Client: How does this 64-residue minibinder sit on its target, the bacterial plasmid maintenance system killer protein?

Target: MKIRNVLHKGLRRFIEDDNVTGIQPAVAPKLRRIISFLQDMEQESELQTIPSWKAHRLTGDREGTWSLSVTKNWRLTFRINQAEIEIVDLDYEDYH

Starting design: QEVRALSDGDDDGGAIYVRLERSEGESTYRVRAFDFRTAESRTVDVPAALFSDSKALLRFLRAQ

The predicted pose of the binder on its target:
């Protein structure tokens, strides 16, 4: 799917310029694999075929947002615009 | 349903993710294979008999 926009500045620089200064360098290979998979993906259901990512939708104020585990403390979050078939508001977050 | 993750271990860094695109005749399938080692995908024609043996399918795709 096309990635429409990236909220996290460090992640944006990593995706666009291969610049790791805004992310943990040790995590860069895993982030690259996940991002490349998202760009190749055609359907939402493909997110759940990789168990280690623990793909699920958030609830409450962020209902409809997907979450993928990157580390025990950091996740990727995004929405999917089904009309445009694109990933929206891709973010890289610390979560407790 | 149309997709499968192939691995010979628990490490997703060596896995190949396969999406079935269409049948090419009765004995061959065209698949899109995403290789997690390279972060690249390619289209490969695969013998249908390999789909019953995930290790054989993984070995076949790695040899392509």
């Amino acid at each position: 799917m096309k990635i429409r926009n990236v909220l996290h500045k460090g992640l944006r620089r990593f995706i666009e310029d291969d610049n790791v200064t805004g992310i943990q360098p040790a995590v860069a290979p895993k982030l690259r694999r996940i991002i490349s998979f998202l760009q190749d993906m055609e359907q939402e259901s493909e997110l759940q075929t990789i168990p280690s990512w623990k793909a699920h939708r958030l609830t409450g104020d962020r209902e409809g947002t997907w979450s993928l585990s990157v580390t025990k403390n950091w996740r990727l979050t995004f929405r999917i615009n089904q009309a445009e078939i694109e990933i929206v508001d891709l973010d890289y977050e610390d979560y407790h | 349903q149309e997709v499968r993750a192939l691995s010979d271990g628990d490490d997703d860094g060596g896995a190949i993710y396969v999406r079935l695109e269409r049948s090419e005749g009765e004995s061959t399938y065209r698949v899109r294979a995403f290789d997690f080692r390279t972060a690249e995908s390619r289209t490969v024609d695969v013998p249908a008999a390999l789909f019953s043996d995930s290790k054989a399918l993984l070995r076949f795709l790695r040899a392509q």

Consultant: It lays its strands across a mostly helical surface. Binder Y17, F34 and F36 surround target F37, while binder R19, R32 and S41 meet an acidic patch made of target D40, E42 and E46. All structures and binding effects here are computed predictions, not measurements.

Client: Will the target be bound less tightly after the binder replacement D10P?

Consultant: No, equally tightly, by prediction. Neither aspartate nor proline keeps a lasting target contact from this loop position, which may be why it hardly matters. The starting design remains the current lead.

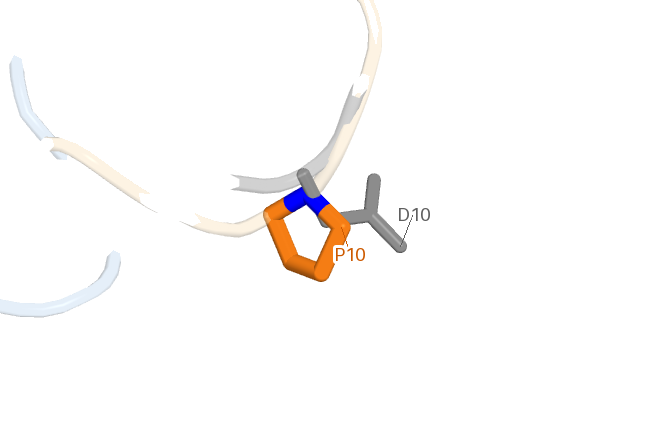
D10P, with the old side chain gray and the new one orange; target residues, blue in close-ups, are too distant to appear here. In every panel, a dashed line is a polar contact in that particular model; the discussion ignores those that don't recur across predictions.

Client: Could A5S give the binder a tighter hold on the target?

Consultant: No, the modelled hold stays similar. On the first strand, alanine only brushes target T49, and serine only brushes T49 and I50. The added hydroxyl finds no hydrogen-bond partner, and A5 stays.

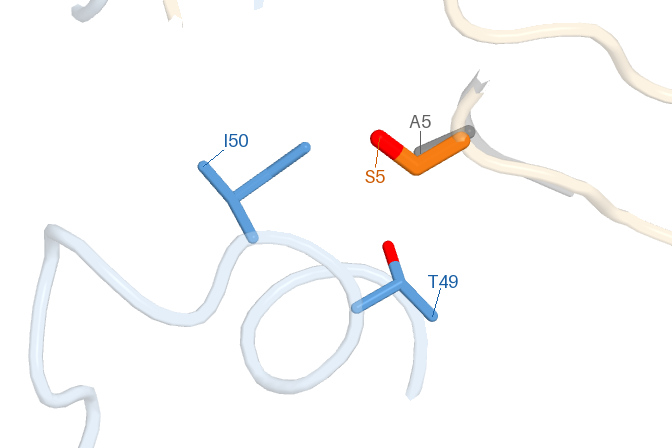
A5S beside target T49 and I50.

Client: Could A39T cost the binder some of its grip?

Consultant: No, the predicted grip tightens. On the fourth strand, alanine just grazes target S36, whereas the larger threonine rests against target R32, R33 and S36. Binder D12 also gains a salt bridge to target R33. Filling space beside the helix probably helps, and this mutant becomes the current lead.

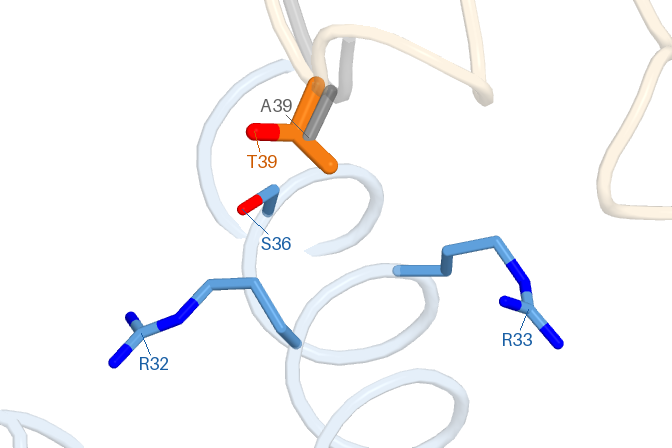
A39T with target R32, R33 and S36.

Client: Does the R19K+F34R mutant lose affinity for the target?

Consultant: Yes, a large loss is predicted. In the current lead, R19 on the second strand forms salt bridges with target D40 and E46, and F34 on the third lies against target S36, F37 and D40. The mutant cannot be placed reliably, so its contacts are unknown. Neither replacement can be blamed alone, and both are dropped.

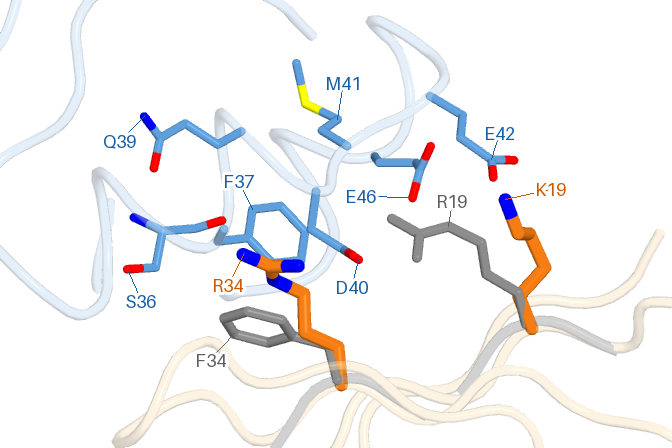
R19K+F34R laid onto the earlier design's pose, near target S36, F37, D40, E42 and E46.

Client: Does F34T improve binding, or is it a liability?

Consultant: It's predicted to be a serious liability. No dependable binding arrangement emerges. A short, branched threonine probably cannot cover target S36, F37 and D40 as the flat ring does, so F34 stays.

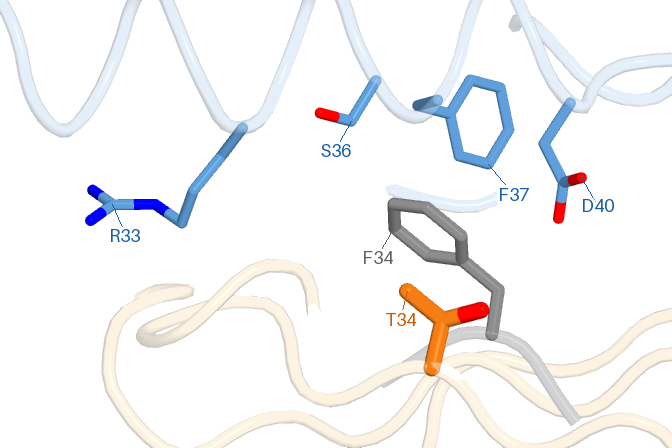
F34T with target R33, S36, F37 and D40.

Client: Will the target be bound less tightly after R19H?

Consultant: Yes, less tightly in the model. Histidine, shorter and mostly uncharged, gives up arginine's salt bridges and only skims target E42, Q43 and E46. Binder R32 picks up a bridge to target E46, and binder V3 meets target T49, but apparently these do not compensate. R19 stays.

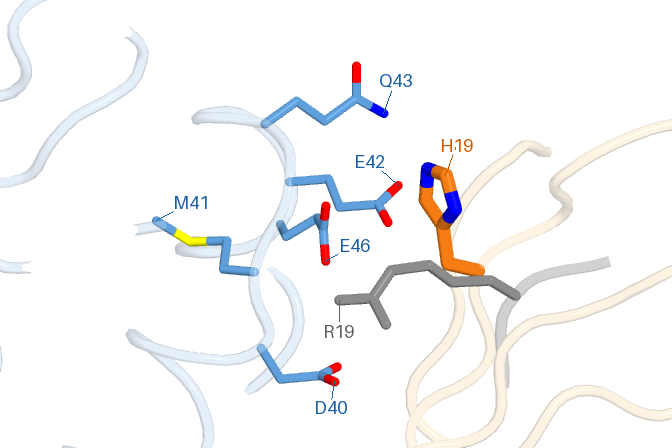
R19H among target D40, E42, Q43 and E46.

Client: Could R19W give the binder a tighter hold?

Consultant: No, a looser hold is expected. The mutant's placement is uncertain, but tryptophan has no positive charge to pair with target D40 and E46, and bulk seems a poor substitute. The current lead is unchanged.

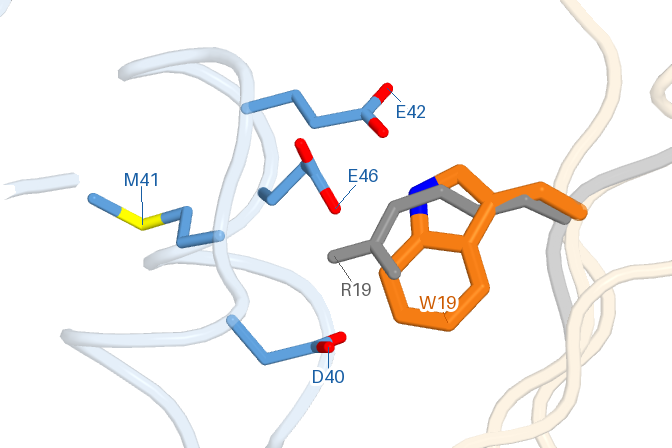
R19W laid onto the earlier design's pose, near target D40, E42 and E46.

Client: Could F34V+T39V cost the binder some of its grip?

Consultant: Yes, the computed grip loosens greatly. The pair removes the ring lying on target F37 and the threonine hydroxyl near target R33 and S36, and no trustworthy complex results. Given F34T, losing the ring could be enough, though T39V's share is unknown. Neither is kept.

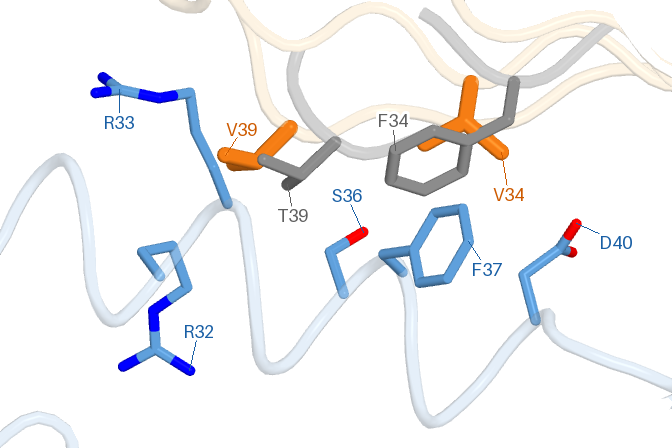
F34V+T39V with target R32, R33, S36, F37 and D40.

Client: Does the F36R+T39N mutant lose affinity?

Consultant: Yes, predicted affinity falls sharply. Binder F36 reaches from a loop to target R33, F37, I50 and W53. Arginine would bring positive charge into that largely hydrophobic site, while asparagine may disturb threonine's fit against the helix. With no reliable placement and two replacements together, the cause stays open. Both are dropped.

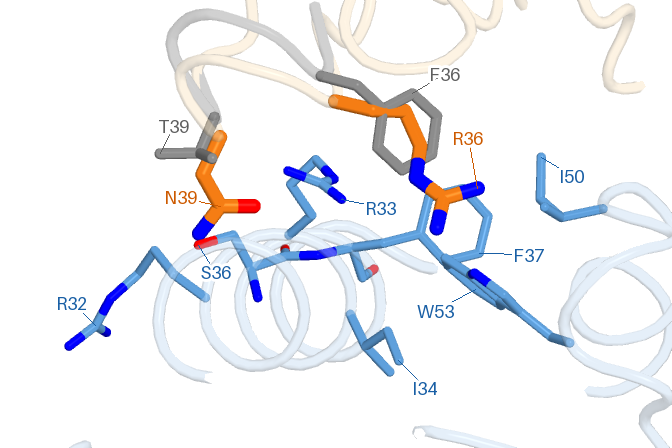
F36R+T39N laid onto the earlier design's pose, near target R33, S36, F37, I50 and W53.

Client: Does D12E improve binding, or is it a liability?

Consultant: Neither; it's predicted to be neutral. From this loop, both acids form a salt bridge with target R33 and a hydrogen bond with target W53. The longer glutamate also leans on W53 and hydrogen-bonds to target S52, without evident benefit. D12 stays.

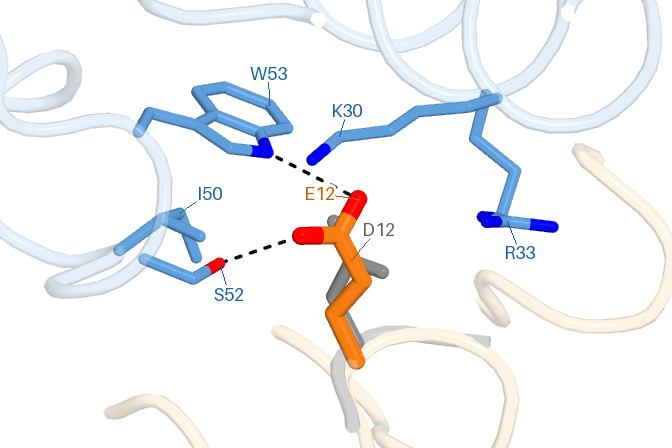
D12E with target R33, S52 and W53.

Client: Will the target be bound less tightly after F34H?

Consultant: No, about equally tightly in the model. Histidine still lies against target S36 and D40 and adds a hydrogen bond to S36, though it loses target F37, and binder T39 loses target R33. Set beside F34T, this suggests that a flat aromatic ring is what counts. The current lead keeps F34.

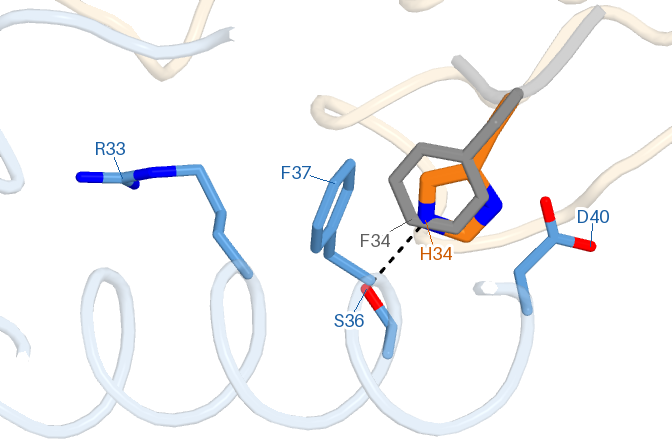
F34H with target R33, S36, F37 and D40.

Client: Could S41D give the binder a tighter hold?

Consultant: No, a far looser hold is predicted. Serine on the fourth strand hydrogen-bonds to target D40, and aspartate would set one negative charge against another. Repulsion is a likely cause, although the mutant has no dependable modelled position. S41 stays.

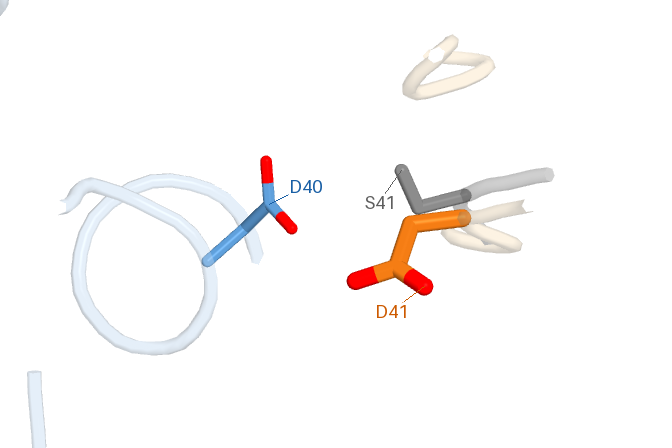
S41D beside target D40.

Client: Could Y17A cost the binder some of its grip?

Consultant: No, the computed grip tightens. Tyrosine on the second strand contacts target F37, E46 and T49 and hydrogen-bonds to E46, while alanine only grazes F37 and T49. However, binder V3 now settles against target E46 and T49, and binder A5 against T49. Removing bulk may let the first strand come closer. This mutant becomes the current lead.

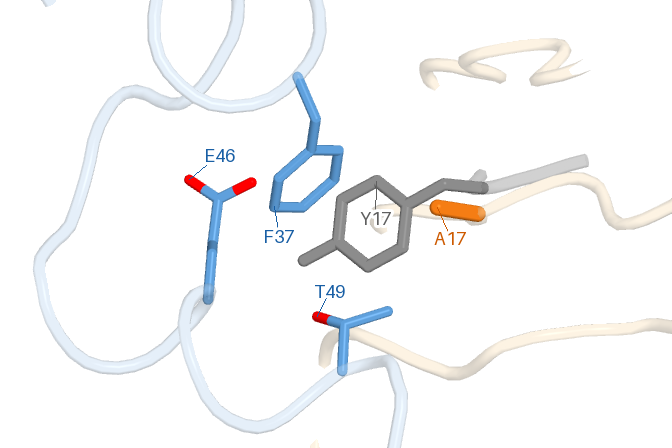
Y17A with target F37, E46 and T49.

Client: Does the D12K mutant lose affinity?

Consultant: Yes, a loss is predicted. Aspartate pairs with target R33, touches target I50 and hydrogen-bonds to target W53. Lysine keeps none of these, and binder A5 slips off target T49. Since glutamate is tolerated, negative charge appears to matter here. D12 stays.

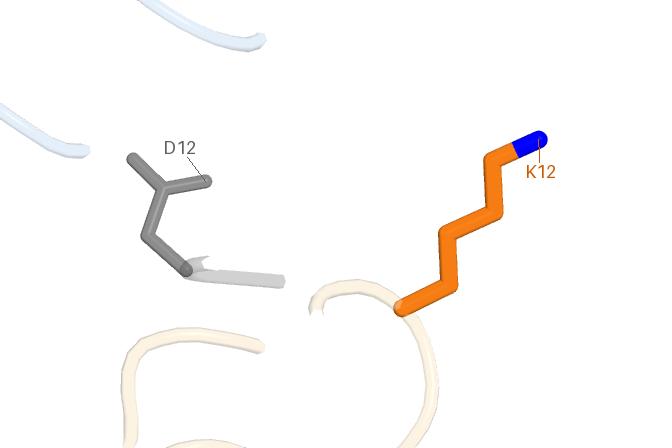
D12K, with the old binder laid onto the new pose and no target residue near enough to draw.

Client: Does Q1G+R4F improve binding, or is it a liability?

Consultant: It improves predicted binding. At the chain's tip, glutamine has no lasting contact, while glycine brushes target Q43. On the first strand, phenylalanine only skims target T49, as arginine does. Binder R19 gains packing against target E46, while binder V3 loses target T49. These shifts don't clearly explain the gain or single out either replacement. Both enter the current lead.

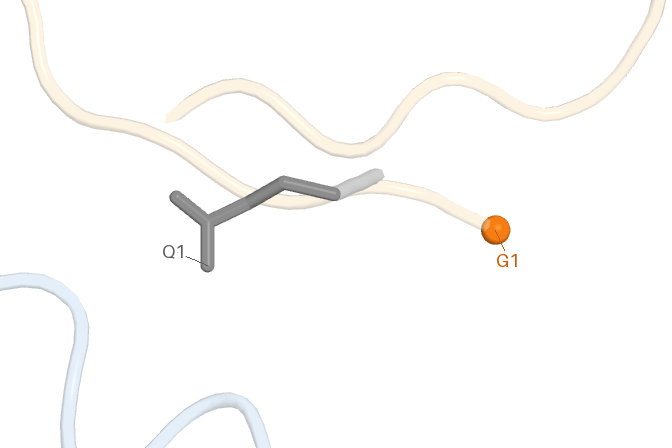
Q1G, with the old binder laid onto the new pose and no target residue near enough to draw.

Client: Will the target be bound less tightly after G13R?

Consultant: No, more tightly, by prediction. The loop glycine hardly reaches target R33, whereas arginine lies against it. That brings two positive charges close, but the added packing may outweigh repulsion, perhaps helped by the binder's neighbouring D12. The replacement is kept.

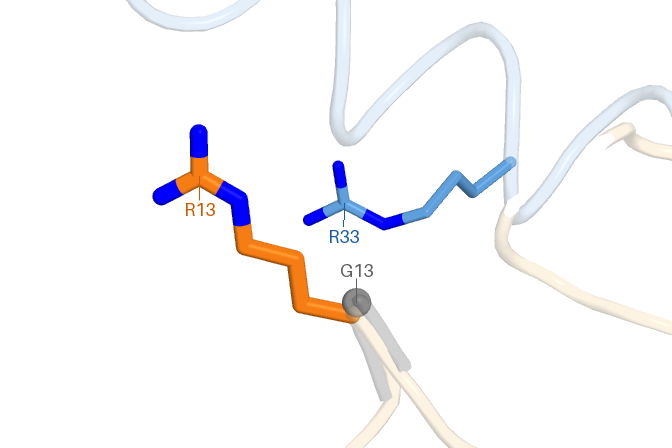
G13R beside target R33.

Client: Which design comes out best overall?

Consultant: The one carrying Q1G+R4F+G13R+Y17A+A39T. It is predicted to bind far better than the start, with a confidently modelled interface.

Final design: GEVFALSDGDDDRGAIAVRLERSEGESTYRVRAFDFRTTESRTVDVPAALFSDSKALLRFLRAQ

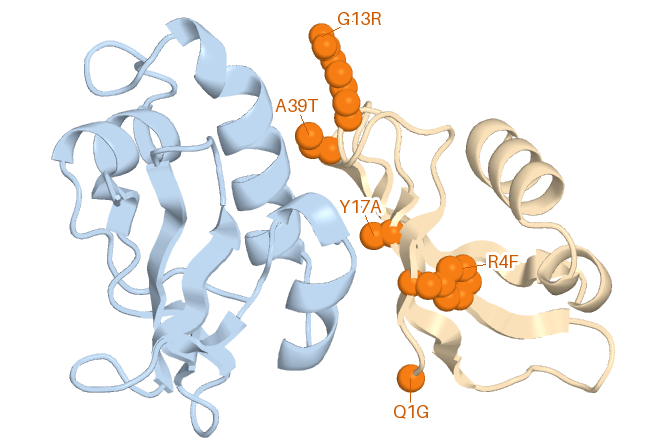
The whole final complex, with the target pale blue, the binder pale orange and side chains differing from the start as orange spheres.

Client: So what does this target want from a binder?

Consultant: The predictions favor an aromatic centre around target F37: a flat ring at binder position 34, either phenylalanine or histidine, and probably phenylalanine at 36, whose role is not isolated. Facing target D40, E42 and E46, they favor arginine at binder position 19 and a neutral, hydrogen-bonding serine at 41, with binder R32 supplying another salt bridge. Around target R33, they favor an acid at binder position 12, arginine at 13 and threonine at 39. Alanine is preferred to tyrosine at 17, apparently leaving room for the first strand, and binder G1 and F4 are favored as a pair.

They argue against short, branched side chains at binder position 34, histidine or tryptophan at 19, lysine at 12, and aspartate at 41, where it would face target D40.